# Swapping side chains on a minibinder for a VapC ribonuclease

The target is a bacterial PIN domain ribonuclease of the VapC toxin family.

Target sequence: MKRYMLDTDMCSFIIKEHPQRVRQRFQTLAMEQLCVSVVTYAELIYGVERSSSRRVNRPVIEDFVRHLDVMDWDAGAADQYGVIRTELEAAGTLIGAMDMMIAAHAKSIKAVLVTNNQKHFTKVKGLKIDNWT

Starting binder: MSKEEKKIAKEIAEIFRGLTRDMASLILEGDYKAAKKLKKEINKLFDIAIENALNEEHRKSLKRQKKQANRKYDFNMFLQKLKEQ

The two are predicted to dock like this:
């Protein structure tokens, strides 16, 4: 059964229900197919902590994450990271370090990365990408 | 499992996936009373299926499917609550 790893923006679209088709696409999947990287969780927490609405947003993010499978970034992700970074450096197409960590994570567990930032992630060889917007 | 048992198990799983999608659609439409009622019926049906599982592998699969159906209900209710804020 195919797994889908959601990035930070996709999580935000699900929470805000904008656009509505993101939630409709989510409806077609079993909950065990949905995951987030702990790196994405870190980004979500950073967004909350810097927000002027921290008190309101913190419980929302915590409850959201509680329903999903948060995947630890492990040695398998680290192996993919080394390969990805080397390939992107050689091609002169480096992307952000957090983006490389997320891409490495998705590849290491053979998940489809669900992102609205296809421009960056299409540079990663062999990464399966989807956009639910 | 035998070929016939695999076919039966797949058909049962398809029924539950359909019911679970119907339940989730009711939540999305705001019909929470109907969704809660359907959730209760889905759980009753899972319990019957688990009691009458084809073998232990199938029983474990049904228990996992039941857990995921309830997670889907809980998650959709959570998201709908946010929408209503």
């Amino acid at each position: 059964m195919k797994r889908y790893m959601l990035d930070t923006d996709m999580c935000s679209f699900i929470i805000k229900e904008h656009p509505q088709r993101v939630r409709q696409r989510f409806q077609t999947l079993a909950m065990e197919q949905l995951c987030v990287s702990v790196v994405t969780y870190a980004e979500l927490i950073y967004g909350v902590e810097r927000s002027s609405s921290r008190r309101v947003n913190r419980p929302v993010i915590e409850d959201f994450v509680r329903h999903l499978d948060v995947m630890d970034w492990d040695a398998g992700a680290a192996d993919q990271y080394g390969v990805i970074r080397t390939e992107l450096e050689a091609a002169g197409t480096l992307i952000g370090a957090m983006d490389m960590m997320i891409a490495a994570h998705a590849k290491s567990i053979k998940a489809v990365l669900v992102t609205n930032n296809q421009k960056h992630f299409t540079k990663v060889k062999g990464l399966k990408i989807d956009n639910w917007t | 499992m035998s070929k016939e048992e695999k076919k039966i198990a797949k058909e049962i799983a398809e029924i539950f996936r359909g019911l679970t999608r119907d339940m989730a659609s009711l939540i999305l439409e705001g019909d929470y009373k109907a969704a809660k009622k359907l959730k209760k019926e889905i759980n009753k049906l899972f319990d019957i299926a688990i009691e009458n599982a084809l073998n232990e592998e199938h029983r474990k699969s049904l228990k996992r499917q039941k857990k995921q159906a309830n997670r889907k209900y809980d998650f959709n209710m959570f998201l709908q609550k946010l929408k209503e804020q």

Every structure and outcome here is a computed prediction, with nothing measured in a lab.

## Helix 3 beside the target's F26 and E32

The first design makes the swaps Q68N/N76F in binder helix 3. Q68 hydrogen-bonds to the backbone of target E32, while N76 only grazes target F26 and Q27. Predicted binding is greatly improved, and this design becomes the reference that further swaps build on. N68 adds a bond to the E32 side chain, and F76 rests against F26 and Q27. Either could explain the gain.

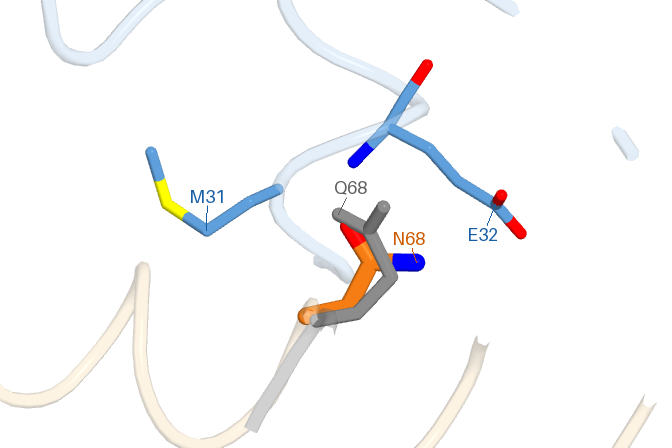
Q68N beside target M31 and E32, with the old side chain gray, the new one orange and target residues blue. In every panel, a dashed line is a polar contact in that particular model; some don't hold up in repeat predictions, and the text doesn't count them.

Next, N68Q restores glutamine where asparagine bonds to the backbone and side chain of target E32. Predicted binding is essentially unchanged, so the reference keeps N68. Q68 loses the side-chain bond at no clear cost, which points to F76, probably by burying more surface, as the source of the earlier gain.

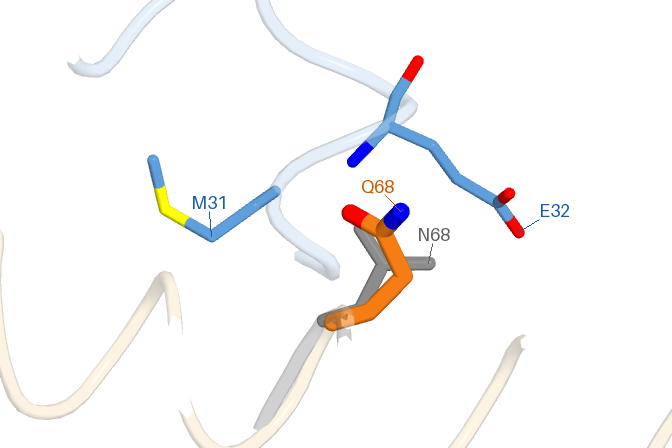
N68Q beside target M31 and E32.

## Around the target's H18 and R23

L28M/K83V changes a helix 1 leucine touching target R23 and a helix 3 lysine touching target H18 and R23. The pair improves predicted binding and joins the reference. Both new residues keep those partners, while binder L82 trades its contact with target V60 for a backbone hydrogen bond to H18. The helix end may sit better, though neither swap can be credited alone.

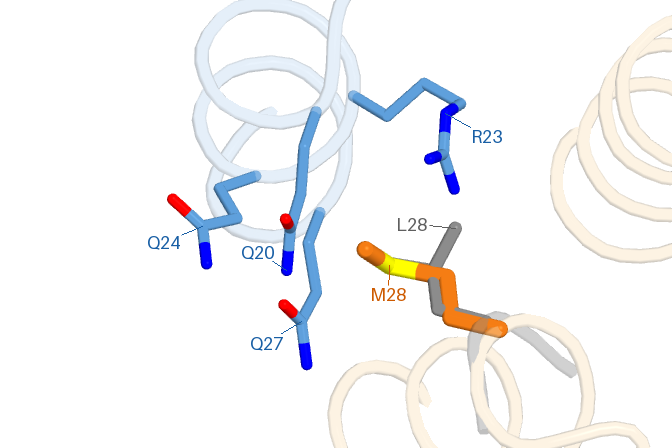
L28M among target Q20, R23, Q24 and Q27.

In L79G/V83L, the outgoing leucine lies against target R23 and F26, and the valine against target H18 and R23. Predicted binding is sharply reduced. G79 hardly reaches the target, and L83 holds only H18. Glycine removes a hydrophobic side chain and tends to loosen helices, making it the likelier culprit.

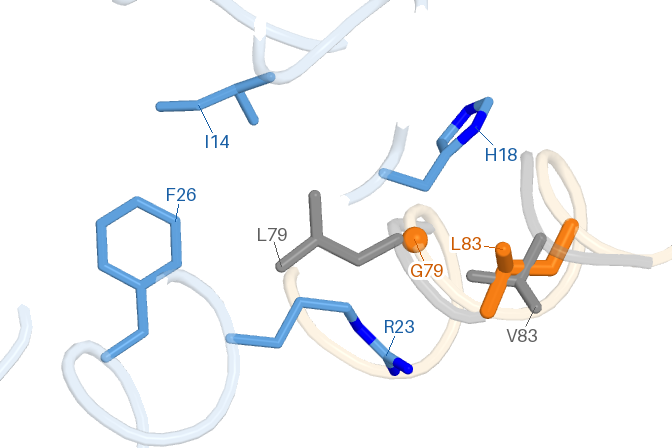
L79G/V83L with target I14, H18, R23 and F26.

## The patch at the target's F64 and H67

S25Y/F75M replaces a helix 1 serine that hydrogen-bonds to target Q27 and a helix 3 ring nestled among target F26, M31, F64, H67 and L68. The result is a large reduction in predicted binding. Y25 merely brushes Q27, M75 misses F64, and the salt bridge from binder R64 to target E32 disappears. Both swaps may contribute.

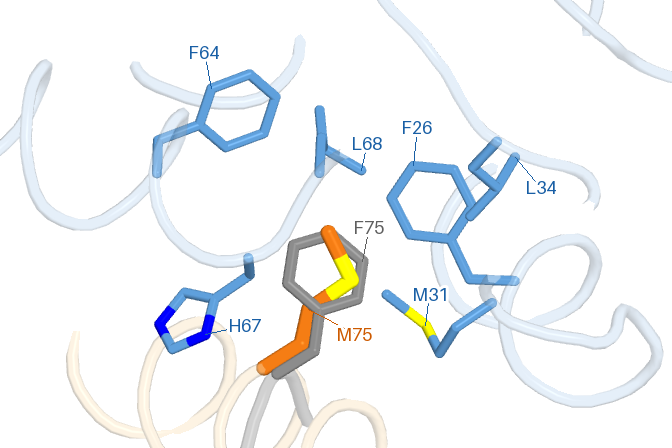
F75M among target F26, M31, L34, F64, H67 and L68.

One helical turn along, F78L changes the ring lying on target D63, F64 and H67. Predicted binding is reduced. Leucine reaches the same residues, so the difference may be that a broad, flat ring covers them more fully.

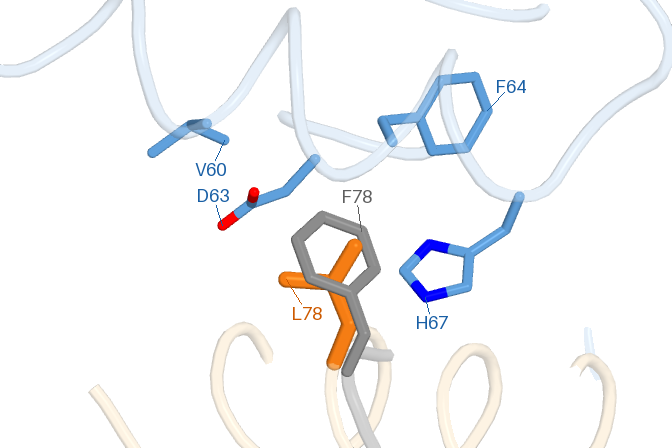
F78L with target V60, D63, F64 and H67.

## The target's stretch from Q27 to E32

R21Y alters a helix 1 residue that leans on target Q27 and makes a backbone hydrogen bond with it. This improves predicted binding, and Y21 is carried into the reference. Tyrosine keeps those contacts, and binder A24 and M28 now meet Q27 too, suggesting that helix 1 settles more snugly.

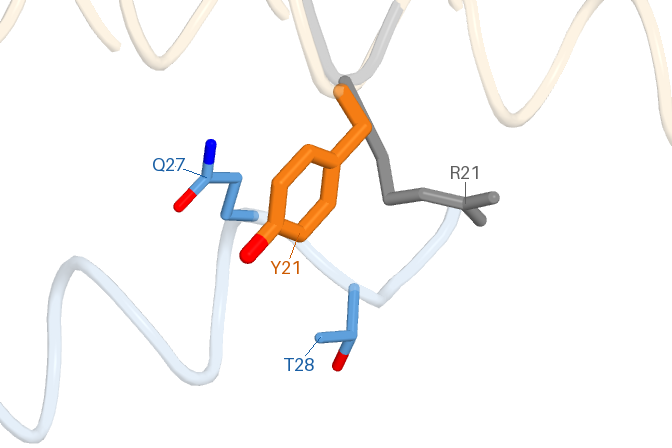
R21Y beside target Q27 and T28.

A24R/F76L changes the helix 1 alanine touching target Q27 and the ring spanning target R23, F26 and Q27. Predicted binding falls steeply. R24 bonds to the backbone of Q27, but binder Y21 loses its hold there, and L76 no longer reaches R23. Crowding by arginine and thinner coverage by leucine are both plausible causes.

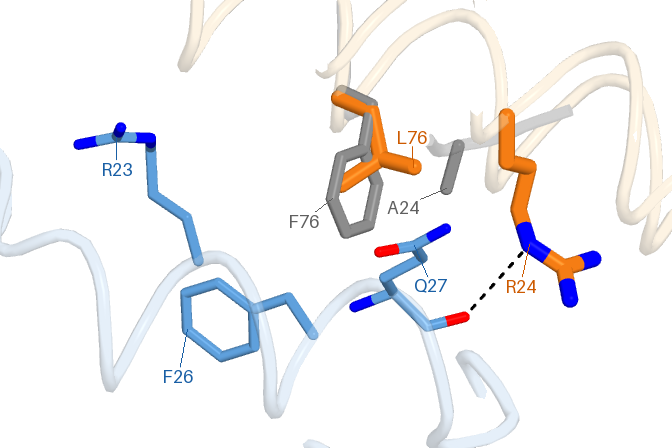
A24R/F76L with target R23, F26 and Q27.

With A24N/N68W, the same alanine beside target Q27 is swapped along with the asparagine bonded to target E32. Predicted binding is greatly reduced. N24 makes little contact with Q27. W68 bonds to E32 and lies against target M31, which binder R71 no longer touches, so the bulky ring may displace a useful neighbor.

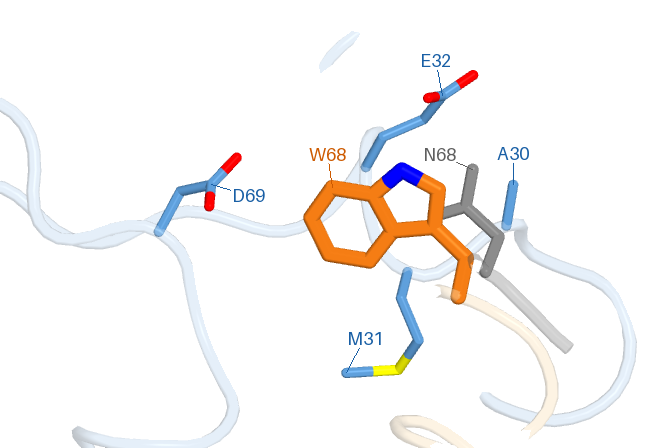
N68W near target A30, M31, E32 and D69.

The next design is M28L/K72L. M28 touches target R23 and Q27, while K72, on helix 3, runs along target M31 and hydrogen-bonds to the target backbone at Q27 and L29. Together the swaps reduce predicted binding. L28 keeps its partners, but L72 retains only M31. Leucine has no amine to offer backbone carbonyls, a likely cost, though undoing M28 may also matter.

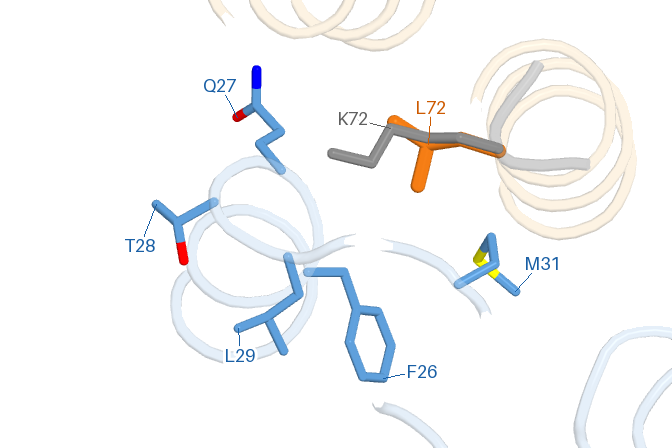
K72L with target F26, Q27, T28, L29 and M31.

## The aromatic face of helix 3

D74N/F76Y alters an aspartate that skims target H67 and the ring against target R23, F26 and Q27. Predicted binding comes out reduced. N74 stays peripheral, while Y76 bonds to the backbone of R23 and Q27 but no longer nestles against R23. The new bonds may not repay the cost of taking a hydroxyl out of water, and the lost charge at position 74 could also play a part.

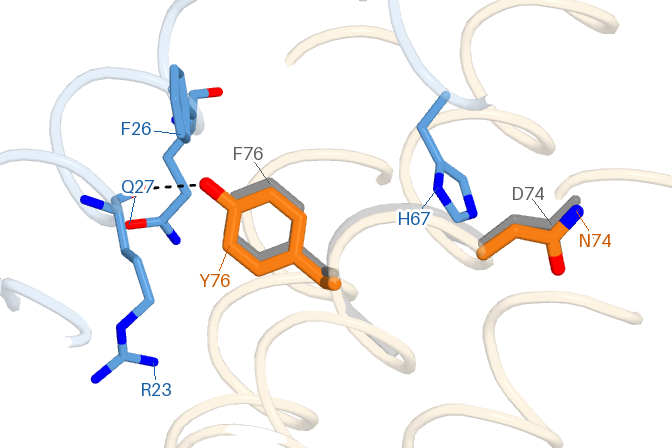
D74N/F76Y with target R23, F26, Q27 and H67.

F78N puts a small polar side chain in place of the ring covering target D63, F64 and H67. The reduction in predicted binding is large. N78 has only glancing contacts, and binder F76 and L79 both slip off target R23. Given leucine's milder effect, this position seems to need both size and hydrophobicity.

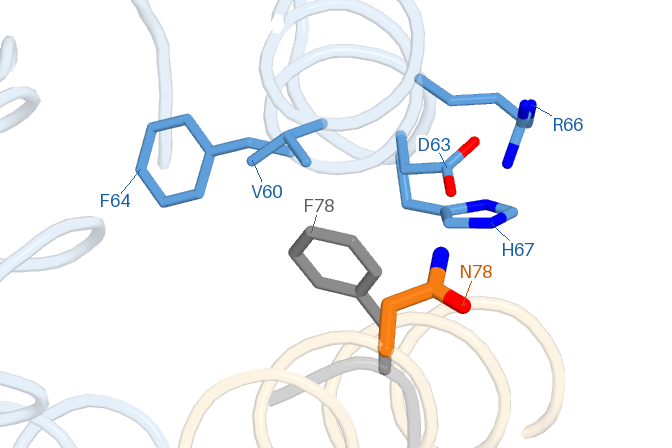
F78N near target V60, D63, F64, R66 and H67.

F75L swaps the ring seated among target F26, M31, F64, H67 and L68. It reduces predicted binding. Leucine loses F64 and L68, and binder N68 loosens its grip on target E32. Like methionine, leucine apparently cannot fill this hydrophobic site as phenylalanine does.

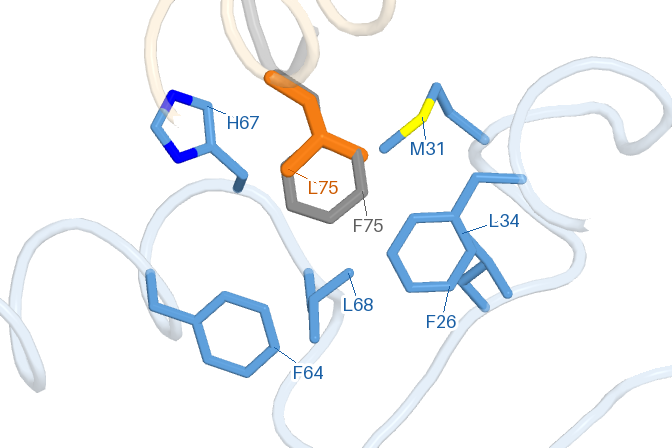
F75L among target F26, M31, L34, F64, H67 and L68.

## Around the target's M31

K72Y/L82K replaces the lysine bonded to the target backbone at Q27 and L29, plus the leucine near the helix 3 tip that makes a backbone bond with target H18. Predicted binding is strongly reduced. The binder cannot be placed reliably on the target, so there are no trustworthy contacts to explain why.

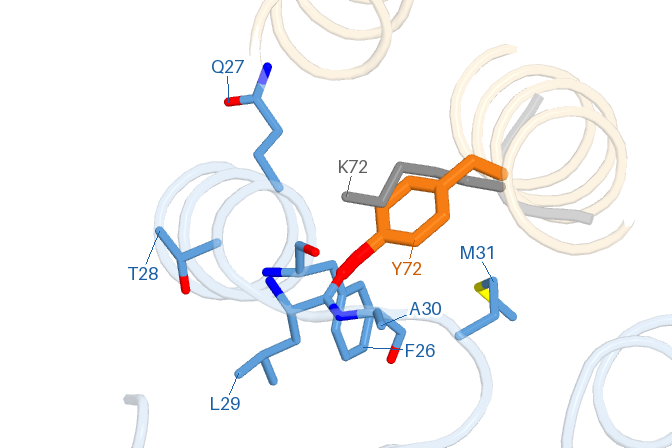
K72Y with target residues F26 through M31.

In N68Y/R71W, the outgoing asparagine bonds to target E32. The helix 3 arginine touches target M31, bonds to the backbone of target H67 and forms a salt bridge with target D69. Predicted binding drops a long way. Both new rings contact M31, and W71 also reaches target A30 and L34, but the D69 bridge is gone, as is the one from binder R64 to E32. Extra hydrophobic contact seems a poor substitute for these charge pairs.

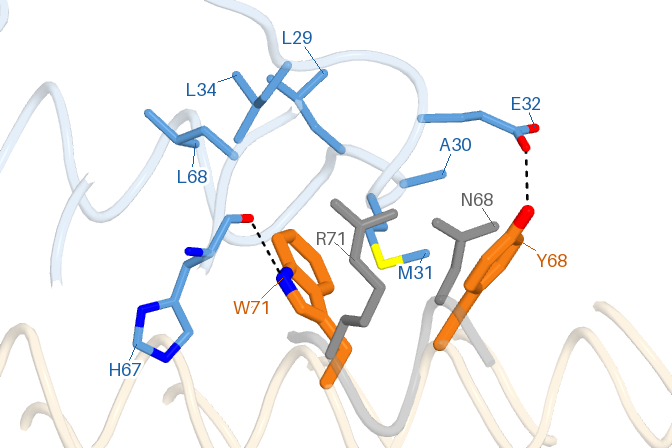
N68Y/R71W with target A30, M31, E32, L34 and H67.

## Both helices, from the target's Q27 to F64

F75L/F76T changes adjacent rings, the first reaching target F64 and L68 among others, the second covering target R23, F26 and Q27. Predicted binding is greatly reduced. L75 again misses F64 and L68, and T76 finds no lasting partner. Since F75L alone costs less, losing the ring at position 76 probably adds damage of its own.

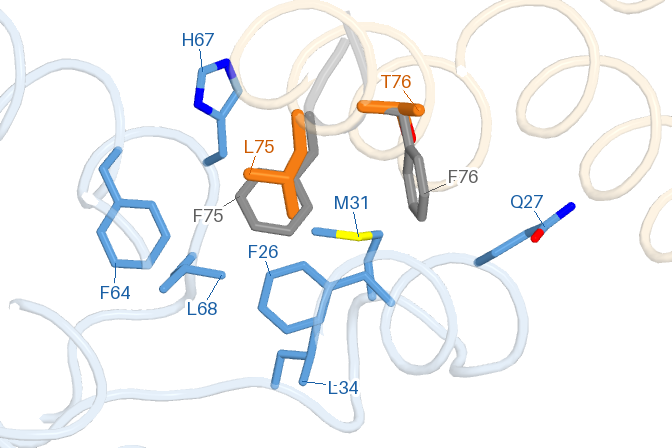
F75L/F76T with target F26, Q27, M31, F64, H67 and L68.

Y21L/F78I swaps the tyrosine against target Q27 and the phenylalanine on target D63, F64 and H67. A large drop in predicted binding follows. L21 preserves its Q27 contacts, although binder A24 loses its own, and I78 holds only D63. Poor coverage by isoleucine would fit the other results at position 78, but Y21L may share the blame.

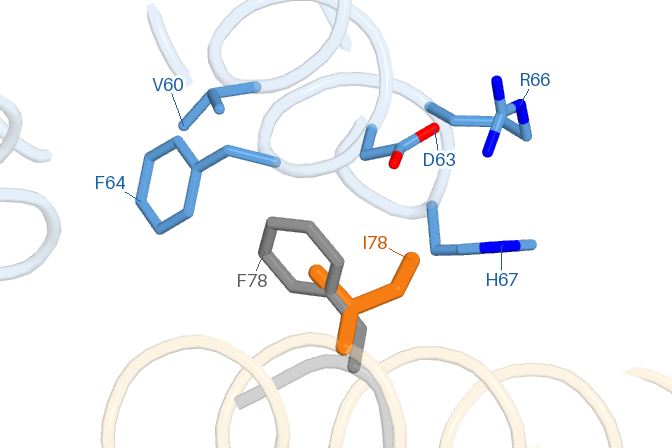
F78I near target V60, D63, F64, R66 and H67.

A24H/K72M changes the alanine touching target Q27 and the lysine bonded to the target backbone at Q27 and L29. Predicted binding is much reduced. H24 still meets Q27 and M72 still meets target M31, but the backbone bonds vanish. As with leucine, the missing amine is a likely cause, and histidine's bulk may add to it.

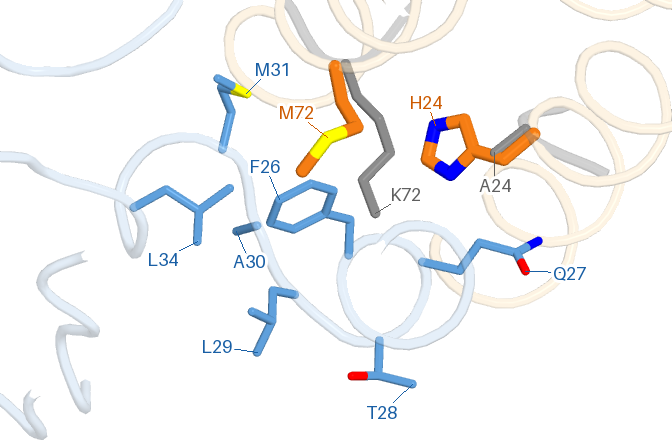
A24H/K72M with target F26, Q27, L29 and M31.

## What this target wants

The best design overall is the reference established by R21Y. It carries R21Y/L28M/Q68N/N76F/K83V, and its predicted binding is greatly improved over the start, with a confidently modelled interface.

Its sequence: MSKEEKKIAKEIAEIFRGLTYDMASLIMEGDYKAAKKLKKEINKLFDIAIENALNEEHRKSLKRQKKNANRKYDFFMFLQKLVEQ

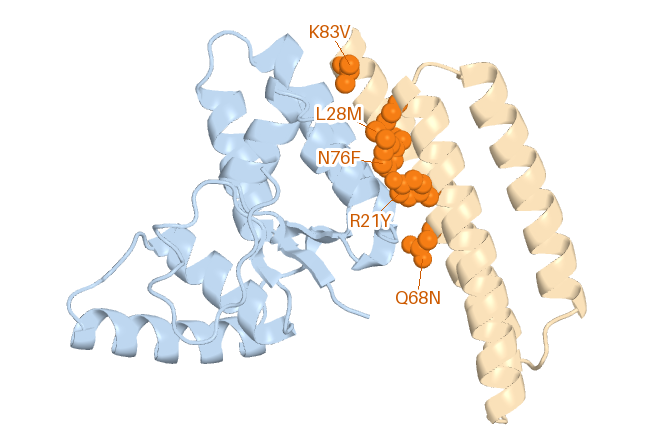
The whole final complex, with the target pale blue, the binder pale orange and side chains that differ from the start as orange spheres.

The predictions favor an interface carried by phenylalanines on binder helix 3: F75 in the site lined by target F26, M31, F64 and L68, F76 across target R23, F26 and Q27, and F78 over target D63, F64 and H67. These positions have the clearest evidence. Nearby, binder L79, M28 and V83 offer hydrophobic contact to target R23, though they are only tested in paired swaps.

Around that core, the predictions favor positive side chains with specific partners: binder K72 for the target backbone at Q27 and L29, R71 for target D69, and R64 for target E32. This evidence is less direct. Binder position 68 accepts asparagine or glutamine, and on helix 1, tyrosine at 21 and a small alanine at 24 appear to suit target Q27.

The changes to avoid, by these predictions, are smaller or polar replacements for the phenylalanines. Paired swaps also argue against glycine at binder position 79, larger residues at 24, bulky rings at 25, 68 or 71, and giving up the lysine at 72.